A glycine, sitting in a loop just past a helix and offering little but backbone, is the most distinctive residue of this site. It belongs to a Cys-tRNA(Pro)/Cys-tRNA(Cys) deacylase from Pseudomonadota, and the binder was a 122-residue nanobody. Nothing was measured in the laboratory; all structures and binding effects are computed predictions.

Target sequence: MTPATKALERAGKAYRTIEVDDYQGAARQARLAEQLGVTMDAVFKTLVARLDDVDLAIAVVPIGRDLNLKALAALAGRKKAAMAQADEAQAATGYVLGGISPLGHRRRLPVFADESLRDHAQVFVSAGRRGLELALTPDDLVACSQARLGSLAR

Starting nanobody: QVQLQESGGGLVQAGGSLRLSCAKSGRGYTVFQMGWFRQAPGKEREFVAAIFADDGSTNYADSVKGRFTILRDKGMNTAYLQMNSLEPEDTAVYYCAALMSTVGSKTARLFWGQGTQVTVSS

The predicted pose of the binder on its target:
């Protein structure tokens, strides 16, 4: 049980958790997708960015692609975005790096997700700790996170 | 113990067809998805197709779309991969994979079959 799964339980949403080996090698992303039984395009990472040097935001993009910081800033109605520092990302979310979920954050954070999320019957994100992934429908992820969608991956 | 067993592999000429089967044996597991991966010599194992238990939706690798079809039985005890218009580049060991949990659990893991060889001659 993690803050992310608790948030889904409170919202009455269906989900699955999947145990995976916590691999640290060069092919980490490909091995994660393999252990989930899906293509990498269906697996999403959760990143923390700082908008205009002030506010933190969550960005959700496919694991095999990079976050487009300019696109994130534009979608958020802000001038610029940069990756957040590790300590502030962990403090704001209540998670550790490598296990940040788009759900169940310690503080309320706006969530932005790459629109490819909707291309899949199910999507996979961290459940909130290393070695635990979360599977759910994109509609339920959007509903529970209140994510705004846009073209965020490059 | 739960096991996945592939069958239907073999040698086929380019342009031909094969149908792979994957049978789950054992009790006490709920299957959430079944799928296929393949591994060609000297290459990493790659995703081919998956089918989901709850709504029967499917997902395919771009390299096989329009040529391969994944099917399942109603109880998710068997998955099939119908492979049409086969090309030499489809030559690989094909592995069945199933995302399963013990009955009543929401926590799953992926289980793998032993693999079946598919060889497409030119």
């Amino acid at each position: 049980m993690t803050p992310a799964t608790k948030a889904l339980e409170r919202a009455g949403k269906a989900y699955r958790t999947i145990e995976v080996d916590d691999y640290q090698g060069a092919a980490r992303q490909a091995r994660l997708a393999e252990q989930l039984g899906v293509t990498m395009d269906a697996v999403f990472k959760t990143l923390v960015a700082r908008l205009d040097d002030v506010d933190l935001a969550i960005a959700v993009v496919p694991i095999g692609r990079d976050l487009n910081l300019k696109a994130l800033a534009a979608l958020a109605g802000r001038k610029k975005a940069a990756m957040a520092q590790a300590d502030e990302a962990q403090a704001a979310t209540g998670y550790v790096l490598g296990g940040i979920s788009p759900l169940g954050h310690r503080r309320r954070l706006p969530v932005f997700a790459d629109e490819s999320l909707r291309d899949h019957a199910q999507v996979f994100v961290s459940a909130g700790r290393r070695g635990l992934e979360l599977a759910l429908t994109p509609d339920d992820l959007v509903a529970c996170s209140q994510a705004r969608l846009g073209s965020l991956a490059r | 113990q739960v096991q996945l067993q592939e069958s239907g592999g073999g040698l086929v000429q380019a342009g031909g067809s094969l149908r792979l089967s994957c049978a789950k044996s054992g009790r006490g597991y709920t299957v959430f998805q079944m799928g296929w991966f393949r591994q060609a010599p000297g290459k990493e194992r790659e995703f081919v197709a998956a089918i989901f238990a709850d709504d029967g939706s499917t997902n395919y690798a771009d390299s096989v779309k329009g040529r391969f079809t994944i099917l399942r039985d109603k109880g998710m005890n068997t998955a099939y991969l119908q492979m049409n218009s086969l090309e030499p580049e489809d030559t690989a060991v094909y592995y069945c994979a199933a995302l399963m949990s013990t009955v009543g659990s929401k926590t799953a893991r992926l289980f793998w079959g032993q693999g079946t060889q598919v060889t497409v001659s030119s």

Numbering is sequential along each chain, not an antibody scheme, and every edit is to the binder.

In the starting model, that glycine, target Gly37, met binder Gln33, Phe37, Phe47 and Leu110. The binder's CDR3 ran along the target strand spanning Arg16 to Glu19, while its framework reached target Glu34. This design was the initial lead.

## Variant 1: position 32

With p.Phe32Ile installed, the nanobody was predicted to be an inferior binder. Isoleucine still packed against target Arg16, as the CDR1 phenylalanine had, but three polar links disappeared: binder Gln33 to the target Leu36 backbone, binder Asp54 to target Gln122, and binder Lys106 to target Glu9. The flat ring may have helped seat the surrounding loops.

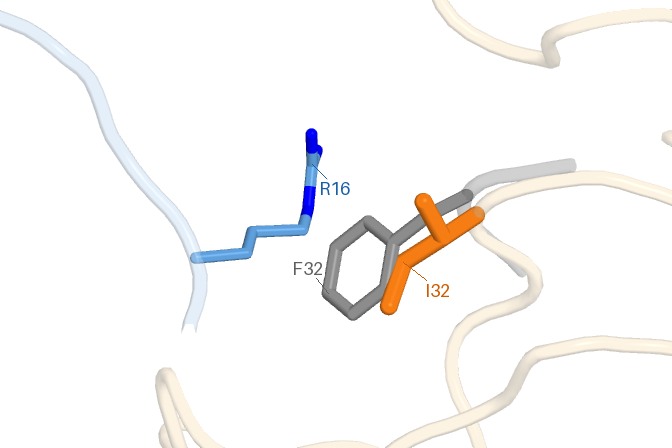
p.Phe32Ile beside target Arg16, with the old side chain gray, the new one orange and target residues blue. In every panel, a dashed line is a polar contact in that particular model; a bond that most other predictions lack is treated as absent in the text.

## Variant 2: positions 32 and 106

In the modelling, p.Phe32Glu + p.Lys106Phe appeared to impair binding severely, leaving no reliable pose. In CDR3, Lys106 had formed a salt bridge with target Glu9, packed against target Tyr15 and hydrogen-bonded through its backbone to target Thr17. Phenylalanine cannot keep that charge pair, though the Phe32 ring was removed too.

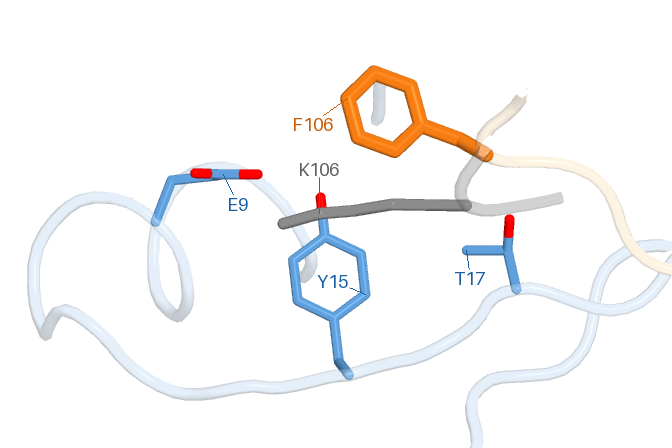
p.Lys106Phe laid onto the earlier pose, with target Glu9, Tyr15 and Thr17.

## Variant 3: position 33

The p.Gln33Phe variant's predicted grip was looser than before. The CDR1 glutamine had hydrogen-bonded to the backbone of target Leu36 and Gly37; the ring could only rest against them. The binder shifted, gaining a hydrogen bond from its Asn59 to target Gly37 but losing the salt bridge from its Arg45 to target Glu34.

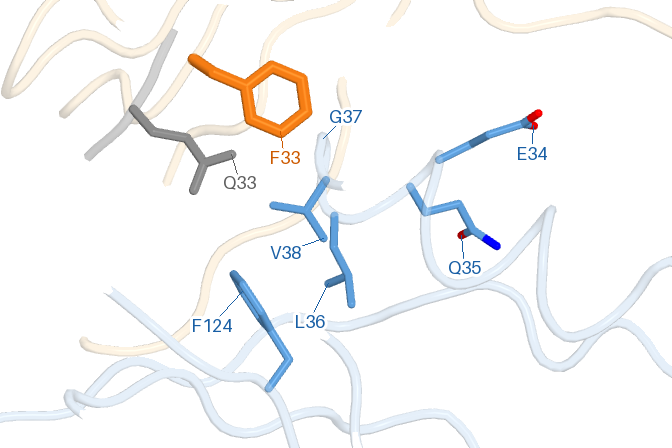
p.Gln33Phe near target Leu36, Gly37 and their neighbours.

## Variant 4: positions 32 and 110

Swapping in p.Phe32Leu + p.Leu110Tyr gave a much weaker predicted binder, with no trustworthy placement. Leu110 of CDR3 had lain against target Gln35 and Gly37. Tyrosine may have crowded that spot, but its effect cannot be separated from losing the ring on target Arg16.

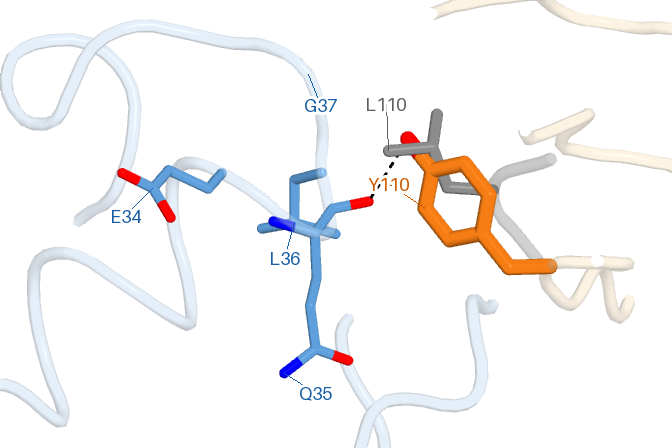
p.Leu110Tyr beside target Glu34, Gln35, Leu36 and Gly37.

## Variant 5: position 108

With p.Ala108Pro, the nanobody was a far inferior binder in the prediction and could not be docked convincingly. Ala108 of CDR3 had made backbone-to-backbone hydrogen bonds with target Thr17 and Glu19. Proline has no amide hydrogen and restricts the chain, so it probably broke this strand-like pairing.

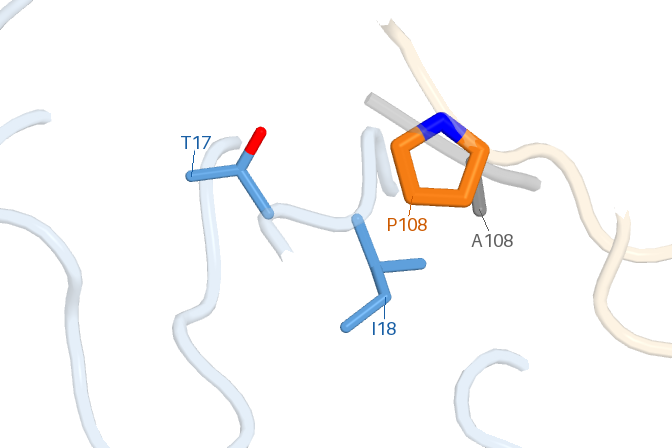
p.Ala108Pro laid onto the earlier pose, with target Thr17 and Ile18.

## Variant 6: positions 106 and 108

The pair p.Lys106Met + p.Ala108Val appeared to damage predicted binding badly, and no dependable pose emerged. Methionine lacks the charge that met target Glu9, while valine adds bulk where the two backbones approached closely. Either could have been responsible.

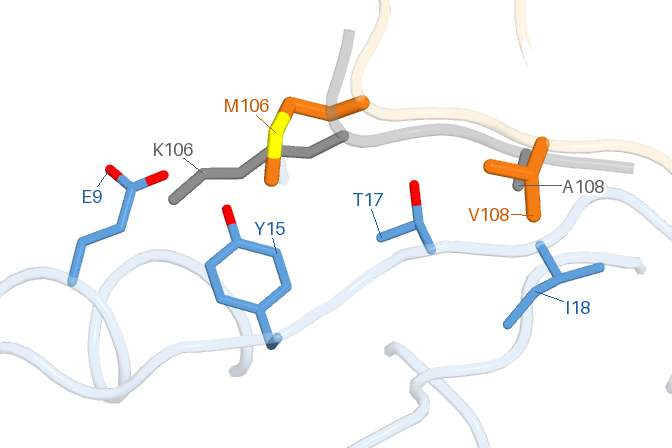
p.Lys106Met + p.Ala108Val with target Glu9, Tyr15, Thr17 and Ile18.

## Variant 7: positions 32 and 33

The modelled grip of p.Phe32Glu + p.Gln33Tyr was looser than the current lead's. Glu32 replaced ring packing with a salt bridge to target Arg16. Tyr33 packed against target Gln35 and Gly37 and hydrogen-bonded to the Gln35 backbone, replacing glutamine's bonds. As with Phe33, the pose moved and binder Arg45 lost target Glu34, suggesting that a ring here displaces the framework.

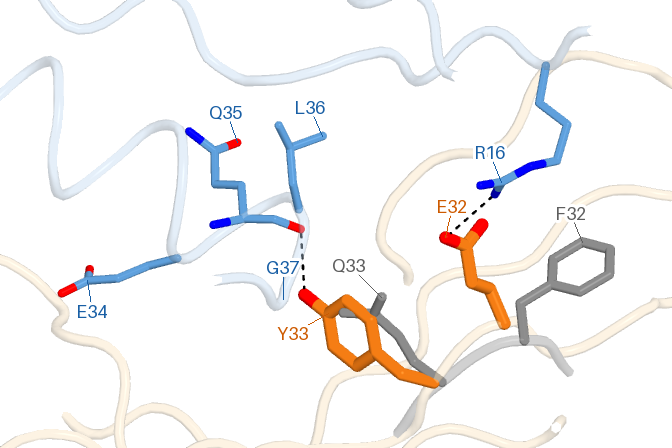
p.Phe32Glu + p.Gln33Tyr, the old binder laid onto the new pose, with target Arg16 and Glu34 through Gly37.

## Variant 8: positions 33 and 106

Introducing p.Gln33Val + p.Lys106Pro left a much weaker predicted binder without a credible pose. Valine cannot reproduce glutamine's bonds to the target loop, and proline removes both lysine's charge and its backbone amide hydrogen. Two polar anchors were altered at once.

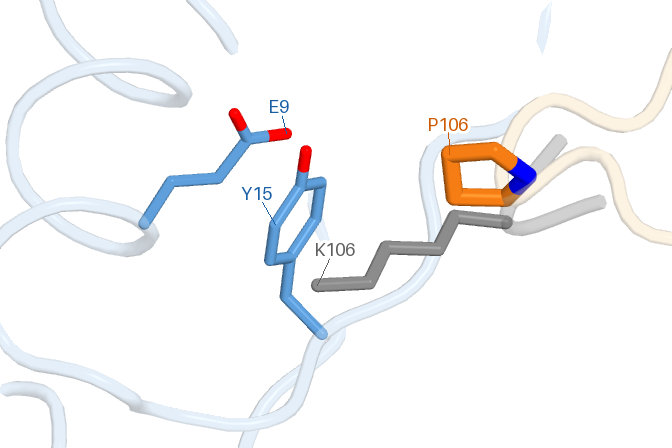
p.Lys106Pro beside target Glu9 and Tyr15.

## Variant 9: position 59

With p.Asn59Gly in place, the nanobody was predicted to be a superior binder. The CDR2 asparagine had only grazed target His120, and glycine made no persistent contact, so the contacts do not explain the gain. This variant became the current lead, and Gly59 was carried forward.

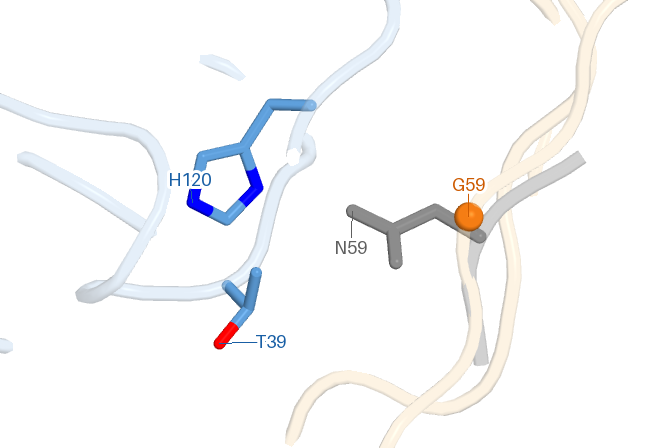
p.Asn59Gly near target Thr39 and His120.

## Variant 10: positions 32 and 52

Computationally, p.Phe32Ser + p.Phe52Glu appeared to impair binding greatly. In the current lead, Phe52 of CDR2 packed against target Ala121 and Gln122. Glu52 instead formed a salt bridge with target Arg16, which Ser32 also touched and hydrogen-bonded, while binder Gln33 lost its bond to target Leu36. Polar links to the arginine apparently could not replace two rings.

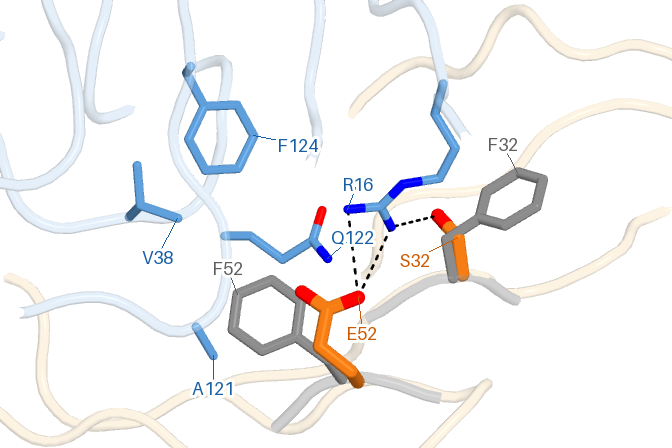
p.Phe32Ser + p.Phe52Glu with target Arg16, Ala121, Gln122 and nearby residues.

## Variant 11: position 52

The p.Phe52Asn variant's computed grip was far looser than the current lead's. Asparagine scarcely reached target Ala121 and Gln122, where the ring had packed. As a lone edit, it suggested that this patch needs a broad nonpolar side chain.

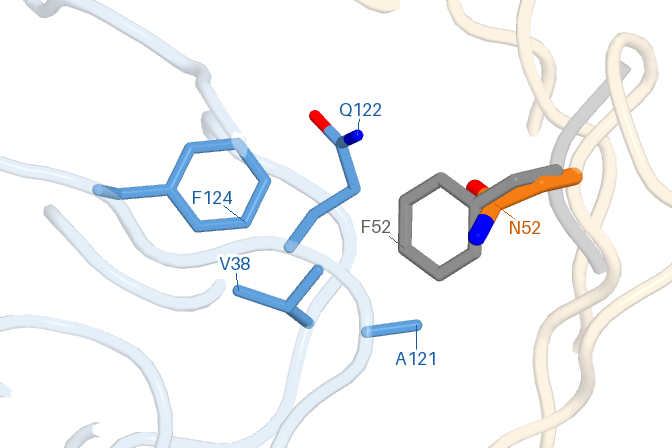
p.Phe52Asn with target Val38, Ala121, Gln122 and Phe124.

## Variant 12: position 110

Swapping in p.Leu110Met produced a weaker predicted binder. Methionine kept target Gln35 but traded target Gly37 for Leu36, and binder Phe52 lost target Ala121. Similar greasiness was not enough, perhaps because shape mattered here.

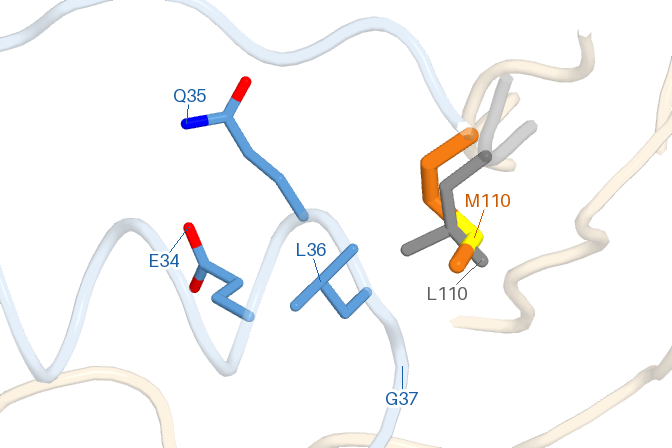
p.Leu110Met beside target Glu34 through Gly37.

## Variant 13: position 110

With p.Leu110Val, the nanobody was modelled as a far inferior binder. The shorter side chain touched only target Gln35, and neighbouring binder Arg109 lost a salt bridge to target Glu19. Branching close to the backbone may have disturbed CDR3.

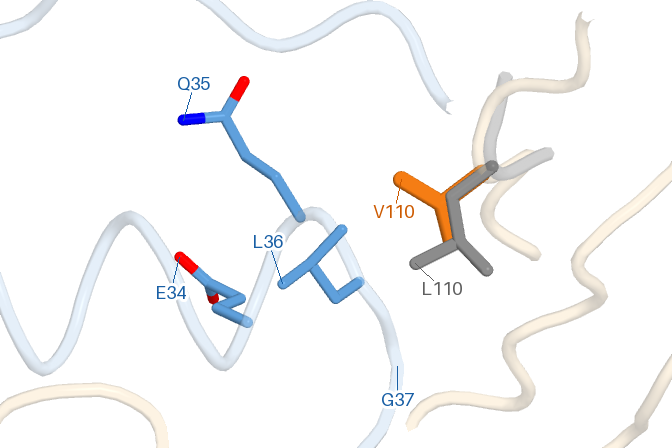
p.Leu110Val beside target Glu34 through Gly37.

## Variant 14: positions 99 and 108

The combination p.Leu99Phe + p.Ala108Ser appeared to cut predicted binding sharply, with no convincing pose. Leu99 of CDR3 had packed against target Ile18, where a ring might not fit. Serine can in principle keep alanine's backbone bonds, but neither edit was tested alone.

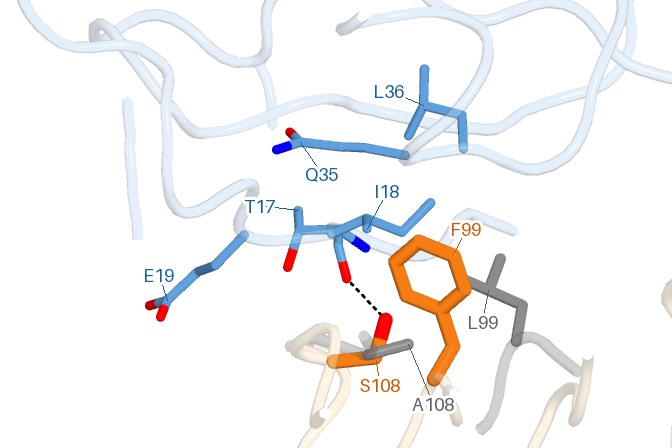
p.Leu99Phe + p.Ala108Ser with target Thr17, Ile18, Glu19, Gln35 and Leu36.

## Variant 15: position 33

The predicted grip of p.Gln33Leu was much looser than the current lead's, and its placement was unreliable. Leucine is near glutamine in size, but its side chain cannot hydrogen-bond to the target Leu36 and Gly37 backbone. Filling the space seemed insufficient.

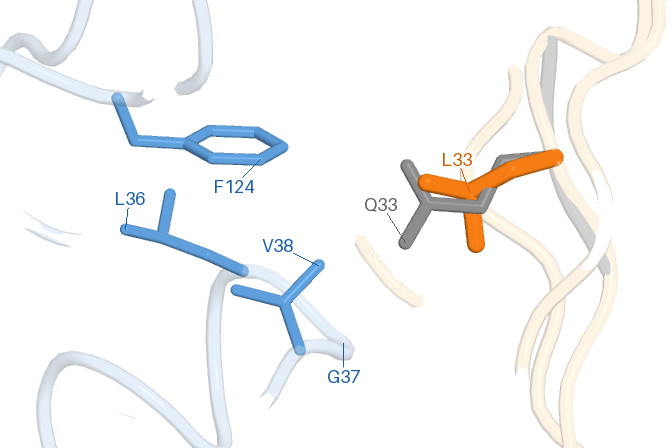
p.Gln33Leu laid onto the earlier pose, with target Leu36, Gly37, Val38 and Phe124.

## Variant 16: positions 50 and 110

Swapping in p.Ala50Tyr + p.Leu110His gave a stronger predicted binder. In CDR2, Ala50 had only brushed target Gly37, whereas tyrosine packed against target Val38. His110 kept target Gln35 but not Gly37. Binder Leu99 gained target Leu36, binder Gln33 exchanged its Gly37 hydrogen bond for packing, and binder Phe52 lost target Ala121.

Tyrosine plausibly filled unused space, but neither edit can be credited alone. Both joined Gly59 in the current lead.

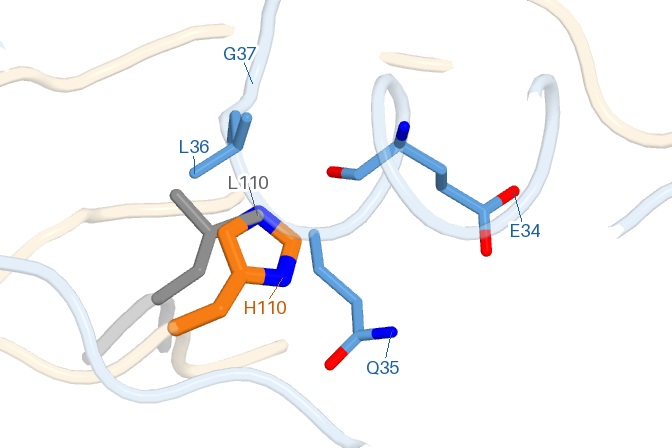
p.Leu110His beside target Glu34 through Gly37.

## Variant 17: position 33

With p.Gln33Arg installed, the nanobody was predicted to be a far inferior binder, lacking any reliable pose. Glutamine had bonded to the target Leu36 backbone and packed against target Gly37. Arginine can donate hydrogen bonds too, but was probably too long, or too costly to bury with its charge.

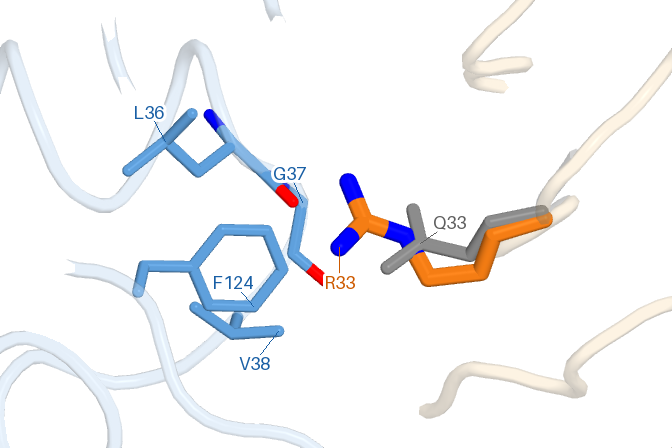
p.Gln33Arg laid onto the earlier pose, with target Leu36, Gly37, Val38 and Phe124.

## What this target wants

The best design overall carried p.Ala50Tyr + p.Asn59Gly + p.Leu110His. It was predicted to bind better than the start, with a moderately confident interface.

Final nanobody: QVQLQESGGGLVQAGGSLRLSCAKSGRGYTVFQMGWFRQAPGKEREFVAYIFADDGSTGYADSVKGRFTILRDKGMNTAYLQMNSLEPEDTAVYYCAALMSTVGSKTARHFWGQGTQVTVSS

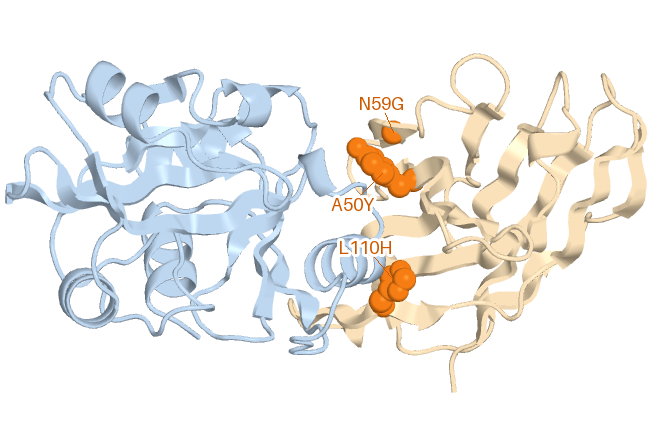
The whole final complex, target pale blue and binder pale orange, with side chains that differ from the start as orange spheres.

The predictions favored keeping binder residues 106 to 108 paired with the target strand at Thr17 and Glu19, with alanine at 108 and Lys106 reaching target Glu9. Lys106, like Leu99 on target Ile18 and Leu36, was only edited in pairs, so its individual importance remains uncertain.

At the target's glycine loop, they favored the neutral amide of binder Gln33 over every replacement tried. Binder Phe37, Phe47, Arg45 and Trp112, never edited, covered target Glu34 and Gly37 through Thr39. Rings were preferred at binder 32 and 52, which finally packed against target Arg16, Gln122 and Ala135, and target Gln122 and Phe124, respectively. Glycine suited binder 59, and Tyr50 on target Val38 was favored together with His110 on target Gln35.

The models argued against proline in the paired CDR3 stretch, methionine or valine at binder 110, and trading aromatic packing for salt bridges to target Arg16.